Client: My target is a type II toxin-antitoxin system toxin of the RelE/ParE family. The site spans its N-terminal strand and neighbouring helices.

Target: MNFRLYMDPTIHAVYATLPDKARDRVARFLLDSLTDPRAASAPYGDVDDGVMRLWASGDLAVVLLVGDATKTVTVLGITYAGLD

Starting nanobody: EVQLVESGGGLVQPGGSLRLSCAASGRTDNILAMAWYRQAPGKGRELVAGIVLGVLTDYADSVKGRFTISRDNAKNTLYLQMNSLRPEDTAVYYCAASDDISSLSGLYNPDSFDYWGQGTLVTVSS

Predicted complex (target, then binder):
Amino acid sequence: MNFRLYMDPTIHAVYATLPDKARDRVARFLLDSLTDPRAASAPYGDVDDGVMRLWASGDLAVVLLVGDATKTVTVLGITYAGLD
Amino acid sequence: EVQLVESGGGLVQPGGSLRLSCAASGRTDNILAMAWYRQAPGKGRELVAGIVLGVLTDYADSVKGRFTISRDNAKNTLYLQMNSLRPEDTAVYYCAASDDISSLSGLYNPDSFDYWGQGTLVTVSS
């Protein structure tokens, strides 16, 4: 059973402002990660607590919160460093 | 709470086109998936097309190449452009929405959707 994805309105607004190609890359990562979000990501920071996760790909970074008890993945942040 | 209202249904000749609209109102900023379903007389409700995270689309095999799903985020409106209509497309068309998602295949399960419209009738007949 896959994890459920949640994205609060503040993060949803950031996601919506991404260029089309960047938004597509984030969407594909998020959906693909739900079978095993830890396998799809790396620890956020120096200590691997298994909860705070980072996905980085080129000019994109996504921070996730993985909740085992609730079986949820919550998007905490999206950073895009592409051309401005 | 999200409310969905469909419009654009009607009677059309085979080979014709229709554009369905679904206006969403309420707390729509948490919606992660939307879809069009249809139900023909004597049949179960089936997926027509879905859109996940505003960009990832999927279509039932029977409508691929003829129907296009799209969403206008500024207007909170979901569209279904239906071209090359056939008599077998005759059905009540429903708009559906969910504020969570677990997979693209979840589009095919009606229980994945928390919000439904009242439906709009499309009749394709000579």

Consultant: All structures and binding effects here are computed predictions, not measurements. Initially, the binder's CDR3 runs along target N2 to Y6, CDR1 meets target L5 and P9, and CDR2 lies against the helices around target Y15, A27 and L31. Mutations always refer to the binder, and each trial is compared with the working design, the best so far.

Client: How would you classify L32->M with I101->F: enhancing, neutral or detrimental?

Consultant: Strongly detrimental to predicted binding. Binder L32 and I101 both rest on target L5, and I101 also pairs with its backbone. The variant has no reliable pose, so neither mutation can be singled out.

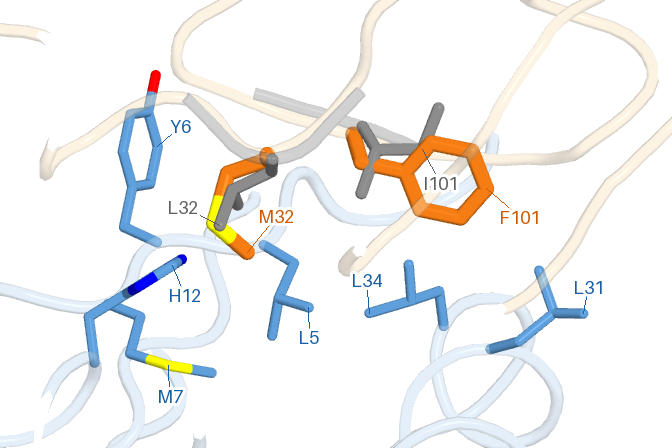
L32->M and I101->F near target L5, Y6 and L31, with old side chains gray, new ones orange and target residues blue. These views use one predicted model apiece and draw its polar contacts as dashes; some don't hold up in repeat predictions, and the text doesn't count them.

Client: Is I31->L with L32->P bad news for binding?

Consultant: Yes, predicted binding suffers badly. Binder I31 only grazes target H12, while L32 sits against target L5. Proline may distort CDR1, but there is no dependable pose to confirm that.

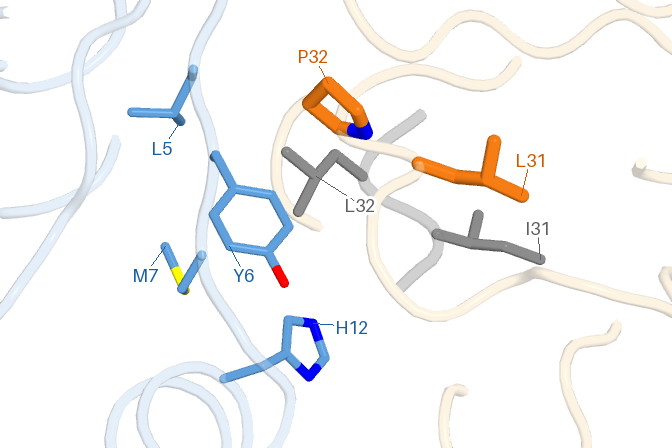
I31->L and L32->P near target L5, Y6, M7 and H12.

Client: I only have budget for improvements. Does V55->L with S102->D qualify?

Consultant: It doesn't; predicted binding is flat. Binder L55 keeps target R23 and adds D24. Binder D102 trades a hydrogen bond to the target F3 backbone for a salt bridge with R4. Gains and losses may cancel, and the starting design stays.

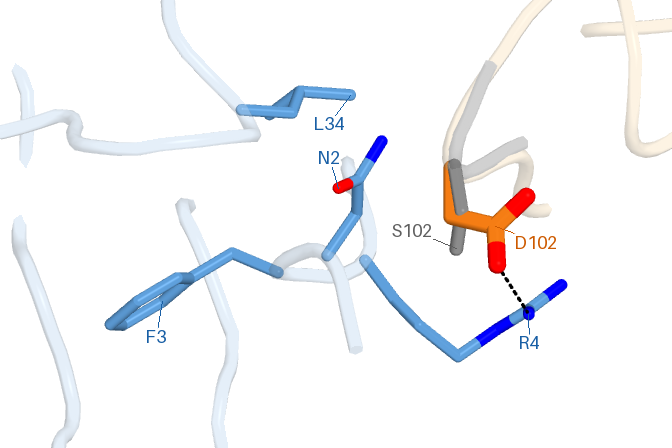
S102->D near target N2, F3 and R4.

Client: What is the effect of G54->Y with D100->S?

Consultant: Enhancing, by prediction, and both carry forward. Where glycine has no steady contact, binder Y54 hydrogen-bonds to target H12 and lies against H12, Y15 and A16. Binder S100 keeps target Y6 and adds a hydrogen bond to R4. The ring plausibly covers unused helix surface while the small hydroxyl suits the strand, but their contributions can't be separated.

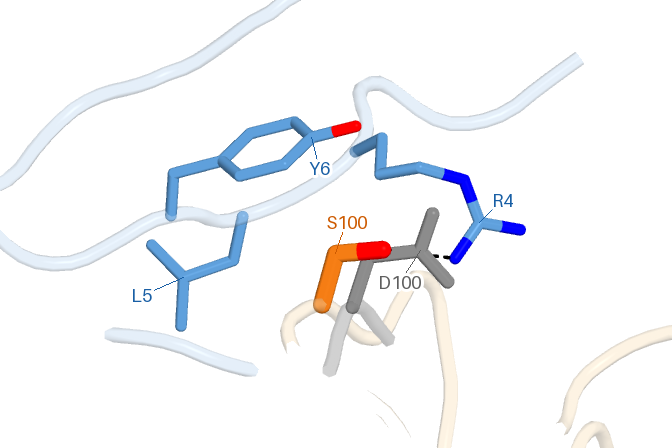
D100->S near target R4, L5 and Y6.

Client: Does N30->S with I31->L hurt?

Consultant: No, the prediction is neutral, and neither is adopted here. Binder position 30 stays in marginal contact. Position 31 bonds to target H12 through its backbone, which either side chain allows.

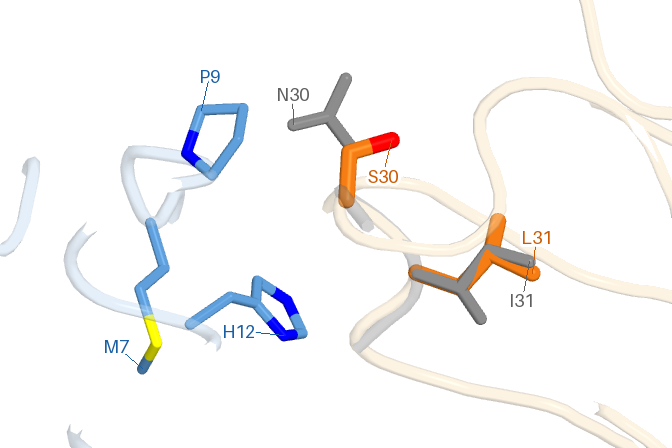
N30->S and I31->L near target M7, P9 and H12.

Client: Do N30->R, V52->G and L53->I make the cut?

Consultant: They don't; predicted binding drops sharply, with no trustworthy pose. In the working design, binder N30 is peripheral, V52 touches target L31, and L53 nestles among target L5, Y15, A27 and L31. Disturbing that hydrophobic cluster is a plausible cause.

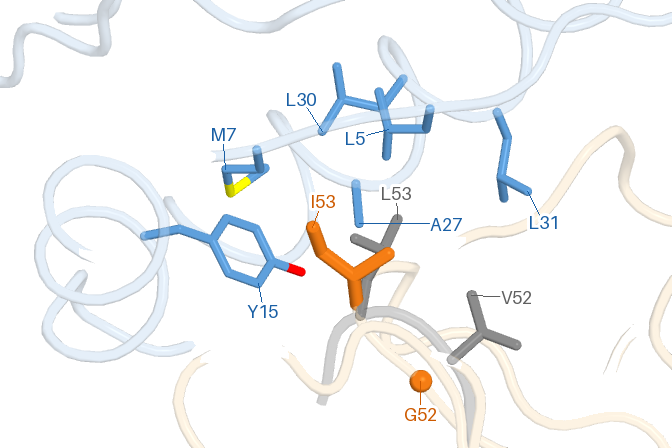
V52->G and L53->I near target L5, Y15, A27 and L31.

Client: How do you classify T28->L, S100->L and S102->G?

Consultant: Strongly detrimental in the prediction, which can't place the binder reliably. Binder T28 merely brushes target H12, but both serines hydrogen-bond to target R4, and S102 also to the F3 backbone. Losing their hydroxyls may loosen CDR3 from the strand.

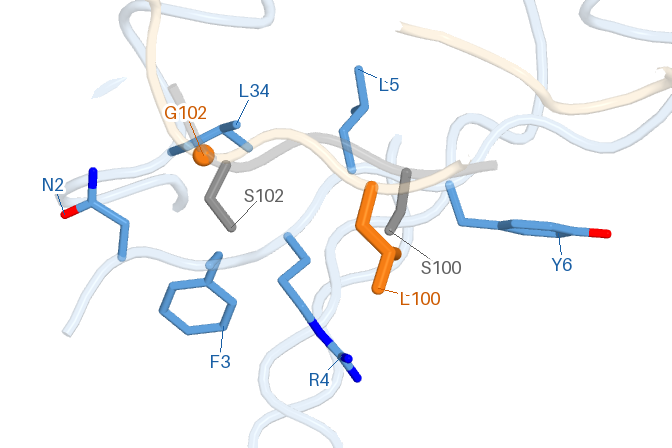
S100->L and S102->G near target N2, F3, R4 and Y6.

Client: Is S100->P with S102->M bad news?

Consultant: Yes, expected binding suffers greatly, and no clear pose emerges. The same hydroxyls facing target R4 disappear. Proline could also bend the backbone beside binder I101, which pairs with target L5.

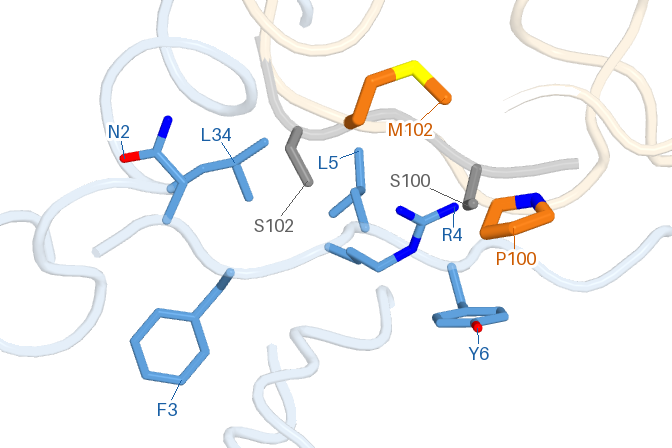
S100->P and S102->M near target F3, R4, L5 and Y6.

Client: Are I31->P, I101->F and S103->A worth my budget?

Consultant: No; modelled binding is level, so the working design stays. Binder P31 loses the backbone bond to target H12, though N30 gains one, and position 103 remains marginal. Binder F101 keeps its pairing with target L5 and reaches target L34 instead of L31. Phenylalanine can therefore fit here, at least in this combination.

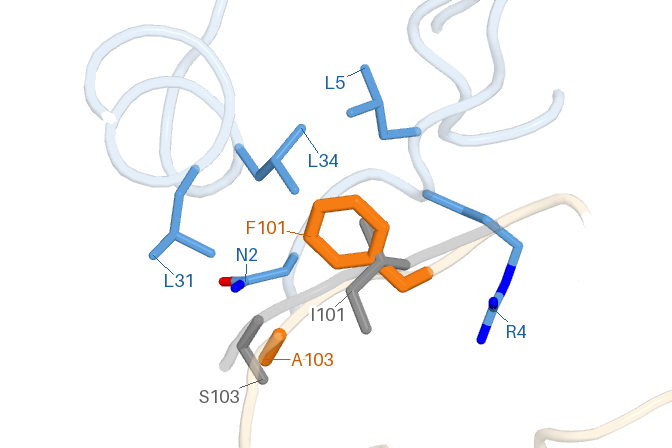
I101->F and S103->A near target N2, L5, L31 and L34.

Client: Is N30->S with D99->N enhancing, neutral or detrimental?

Consultant: Enhancing, as computed, and both join the working design. Binder S30 only skims target P9 and H12, and position 99 skims L5 and Y6 before and after. Binder L53 picks up target L30, but the contacts don't really explain the gain.

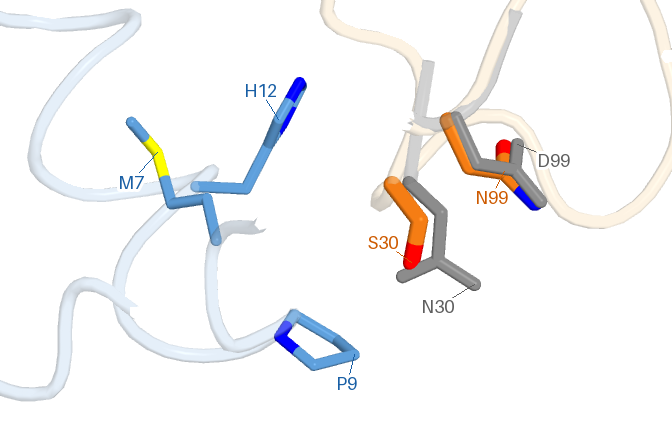
N30->S and D99->N with target M7, P9 and H12.

Client: Should I worry about D29->V, I31->L and L32->I?

Consultant: Yes, predicted binding falls. Binder V29 gives up target P9 and a backbone bond to H12, and position 31 loses its own bond to H12. Binder I32 holds target L5 and Y6 but not M7. A looser CDR1 may be responsible in this setting.

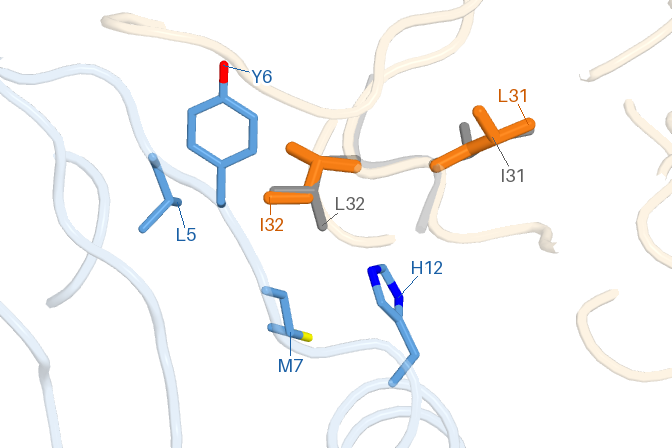
I31->L and L32->I near target L5, Y6, M7 and H12.

Client: Do L53->D, S100->A and I101->Y qualify?

Consultant: They don't; predicted binding goes far down, without a credible pose. Binder L53 sits among target L5, Y15, A27 and L30, where burying a charge should be costly. Alanine also can't supply serine's hydrogen bond to target R4, and tyrosine adds bulk beside target L5, so the cause may be shared.

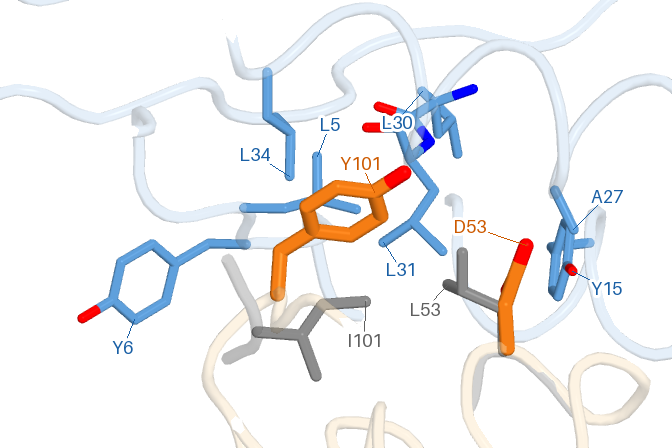
L53->D and I101->Y laid onto the earlier design's pose, near target L5, Y15, A27 and L31.

Client: Which class does L53->V with Y54->V fall into?

Consultant: Strongly detrimental to modelled affinity. Binder V53 keeps the backbone bond to target Y15 but no longer reaches L5 or L30. Binder V54 retains only target Y15, losing the H12 hydrogen bond. Valine seems too short for this surface, though neither mutation is tested alone.

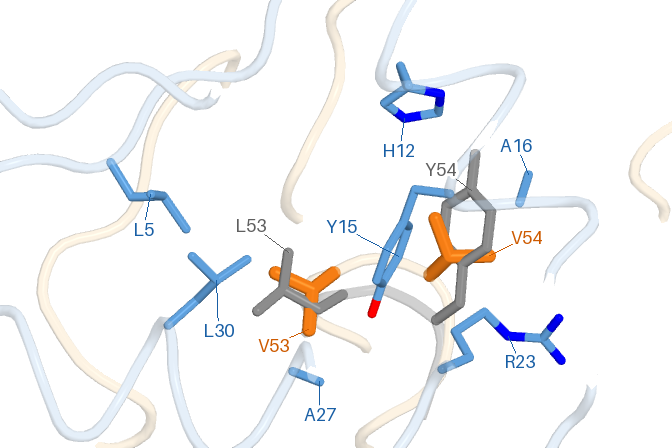
L53->V and Y54->V near target L5, H12, Y15 and A27.

Client: Is D29->Q with L53->T bad for binding?

Consultant: Yes, very bad in the prediction. Binder Q29 keeps its backbone bond to target H12 but leaves P9. Binder T53 adds a hydrogen bond to target Y15 while losing L5, A27 and L30, suggesting that a polar contact doesn't replace leucine's hydrophobic reach.

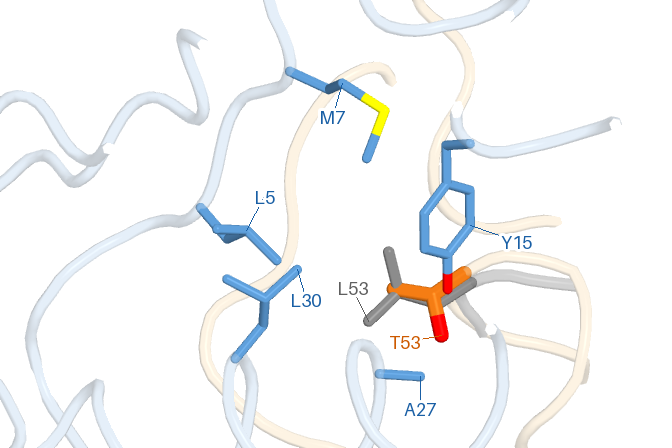
L53->T near target L5, Y15, A27 and L30.

Client: Would L53->I, Y54->L and S102->F earn a place?

Consultant: No; computed binding falls steeply. Binder I53 exchanges target L5 and L30 for L31, and binder L54 loses target H12 and R23. Binder F102 touches target M1 and R4 but lacks the backbone bond to N2. Hydrophobicity alone seems insufficient without the matching shape and hydrogen bonds.

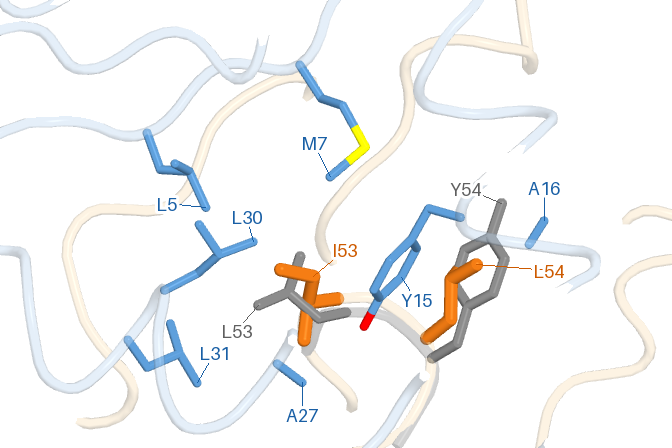
L53->I and Y54->L near target Y15, A16, A27 and L31.

Client: How would you class I31->L, G106->D and Y108->R?

Consultant: Enhancing for predicted affinity, and all carry forward. Binder D106 forms a salt bridge with target R4, where glycine has no steady contact. Binder position 31 keeps its backbone bond to target H12, and 108 has no steady partner either way. The charge pair is the likeliest explanation, though it isn't isolated.

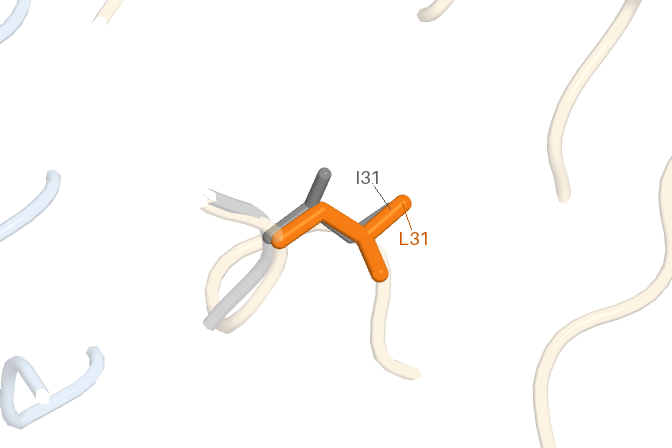
I31->L, with no target residue close enough to be drawn.

Client: Is L31->I with S100->A bad news?

Consultant: Yes, expected binding suffers. Binder position 31 still bonds to target H12. Binder A100 stays against target R4 and Y6, but its hydrogen bond to R4 goes, as does the salt bridge from binder D106. Serine may help hold that arginine in place.

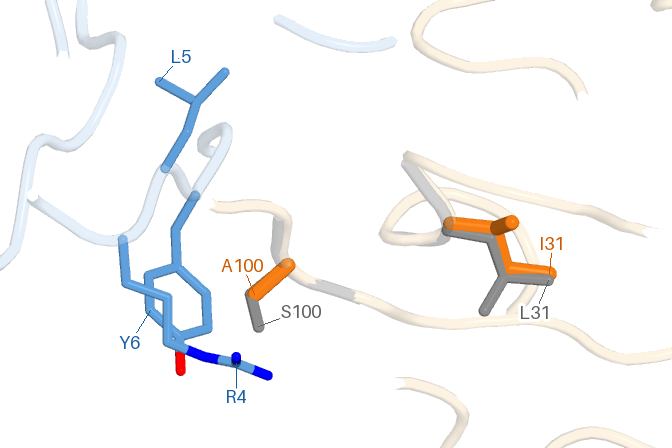
S100->A and L31->I with target R4, L5 and Y6.

Client: Does D29->V with L32->I qualify?

Consultant: It qualifies; predicted binding goes up, and both are kept. Binder I32 touches target L5, Y6 and M7, as leucine does. Binder V29 loses target P9 and H12, while binder L56 regains target R28, so the contacts explain little. The same CDR1 sequence fares worse without binder D106 and R108, which suggests that its effect depends on context.

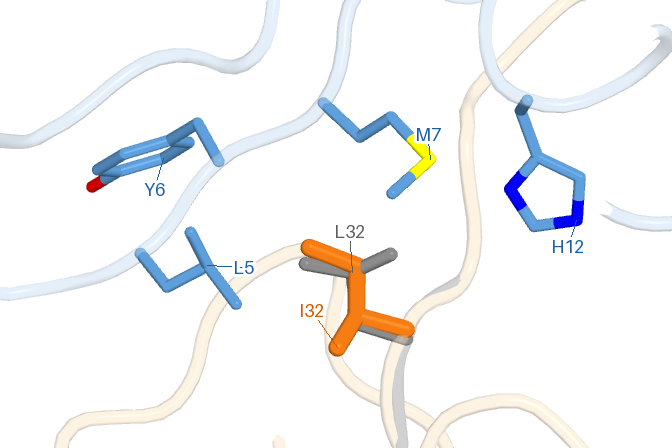
L32->I near target L5, Y6, M7 and H12.

Client: Which design is best overall?

Consultant: This working design, predicted to be far better than the start. It carries D29->V, N30->S, I31->L, L32->I, G54->Y, D99->N, D100->S, G106->D and Y108->R.

Final sequence: EVQLVESGGGLVQPGGSLRLSCAASGRTVSLIAMAWYRQAPGKGRELVAGIVLYVLTDYADSVKGRFTISRDNAKNTLYLQMNSLRPEDTAVYYCAASNSISSLSDLRNPDSFDYWGQGTLVTVSS

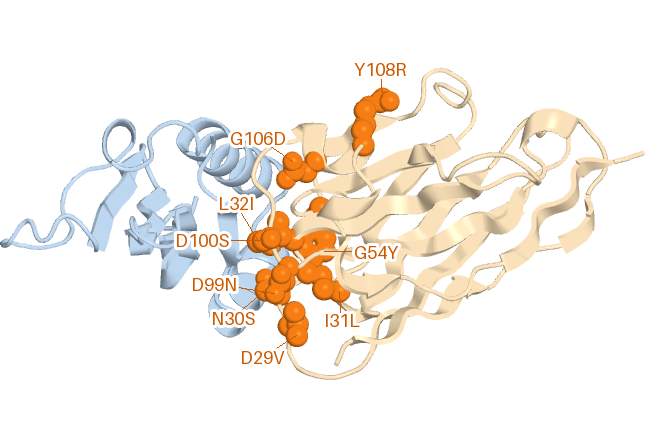
The whole final complex, with the target pale blue, the binder pale orange and side chains that differ from the start as orange spheres.

Client: What does this target want from a binder?

Consultant: On the helices, the predictions favor binder L53 against target Y15 and A27, a tyrosine at 54 to reach target H12, and binder L56 against target A27, R28 and L31. Along the strand, they favor hydrophobic side chains at binder 32 and 101 beside target L5, with the backbone pairing from 101 intact. Target R4 is best met by small polar and acidic partners: binder S100, S102 and D106.

They argue against replacing binder L53 with shorter, beta-branched or charged residues, removing the hydroxyl at 100, or putting proline at 32 or 100. These lessons all come from combined mutations, so each is an inference that may shift with the surrounding sequence.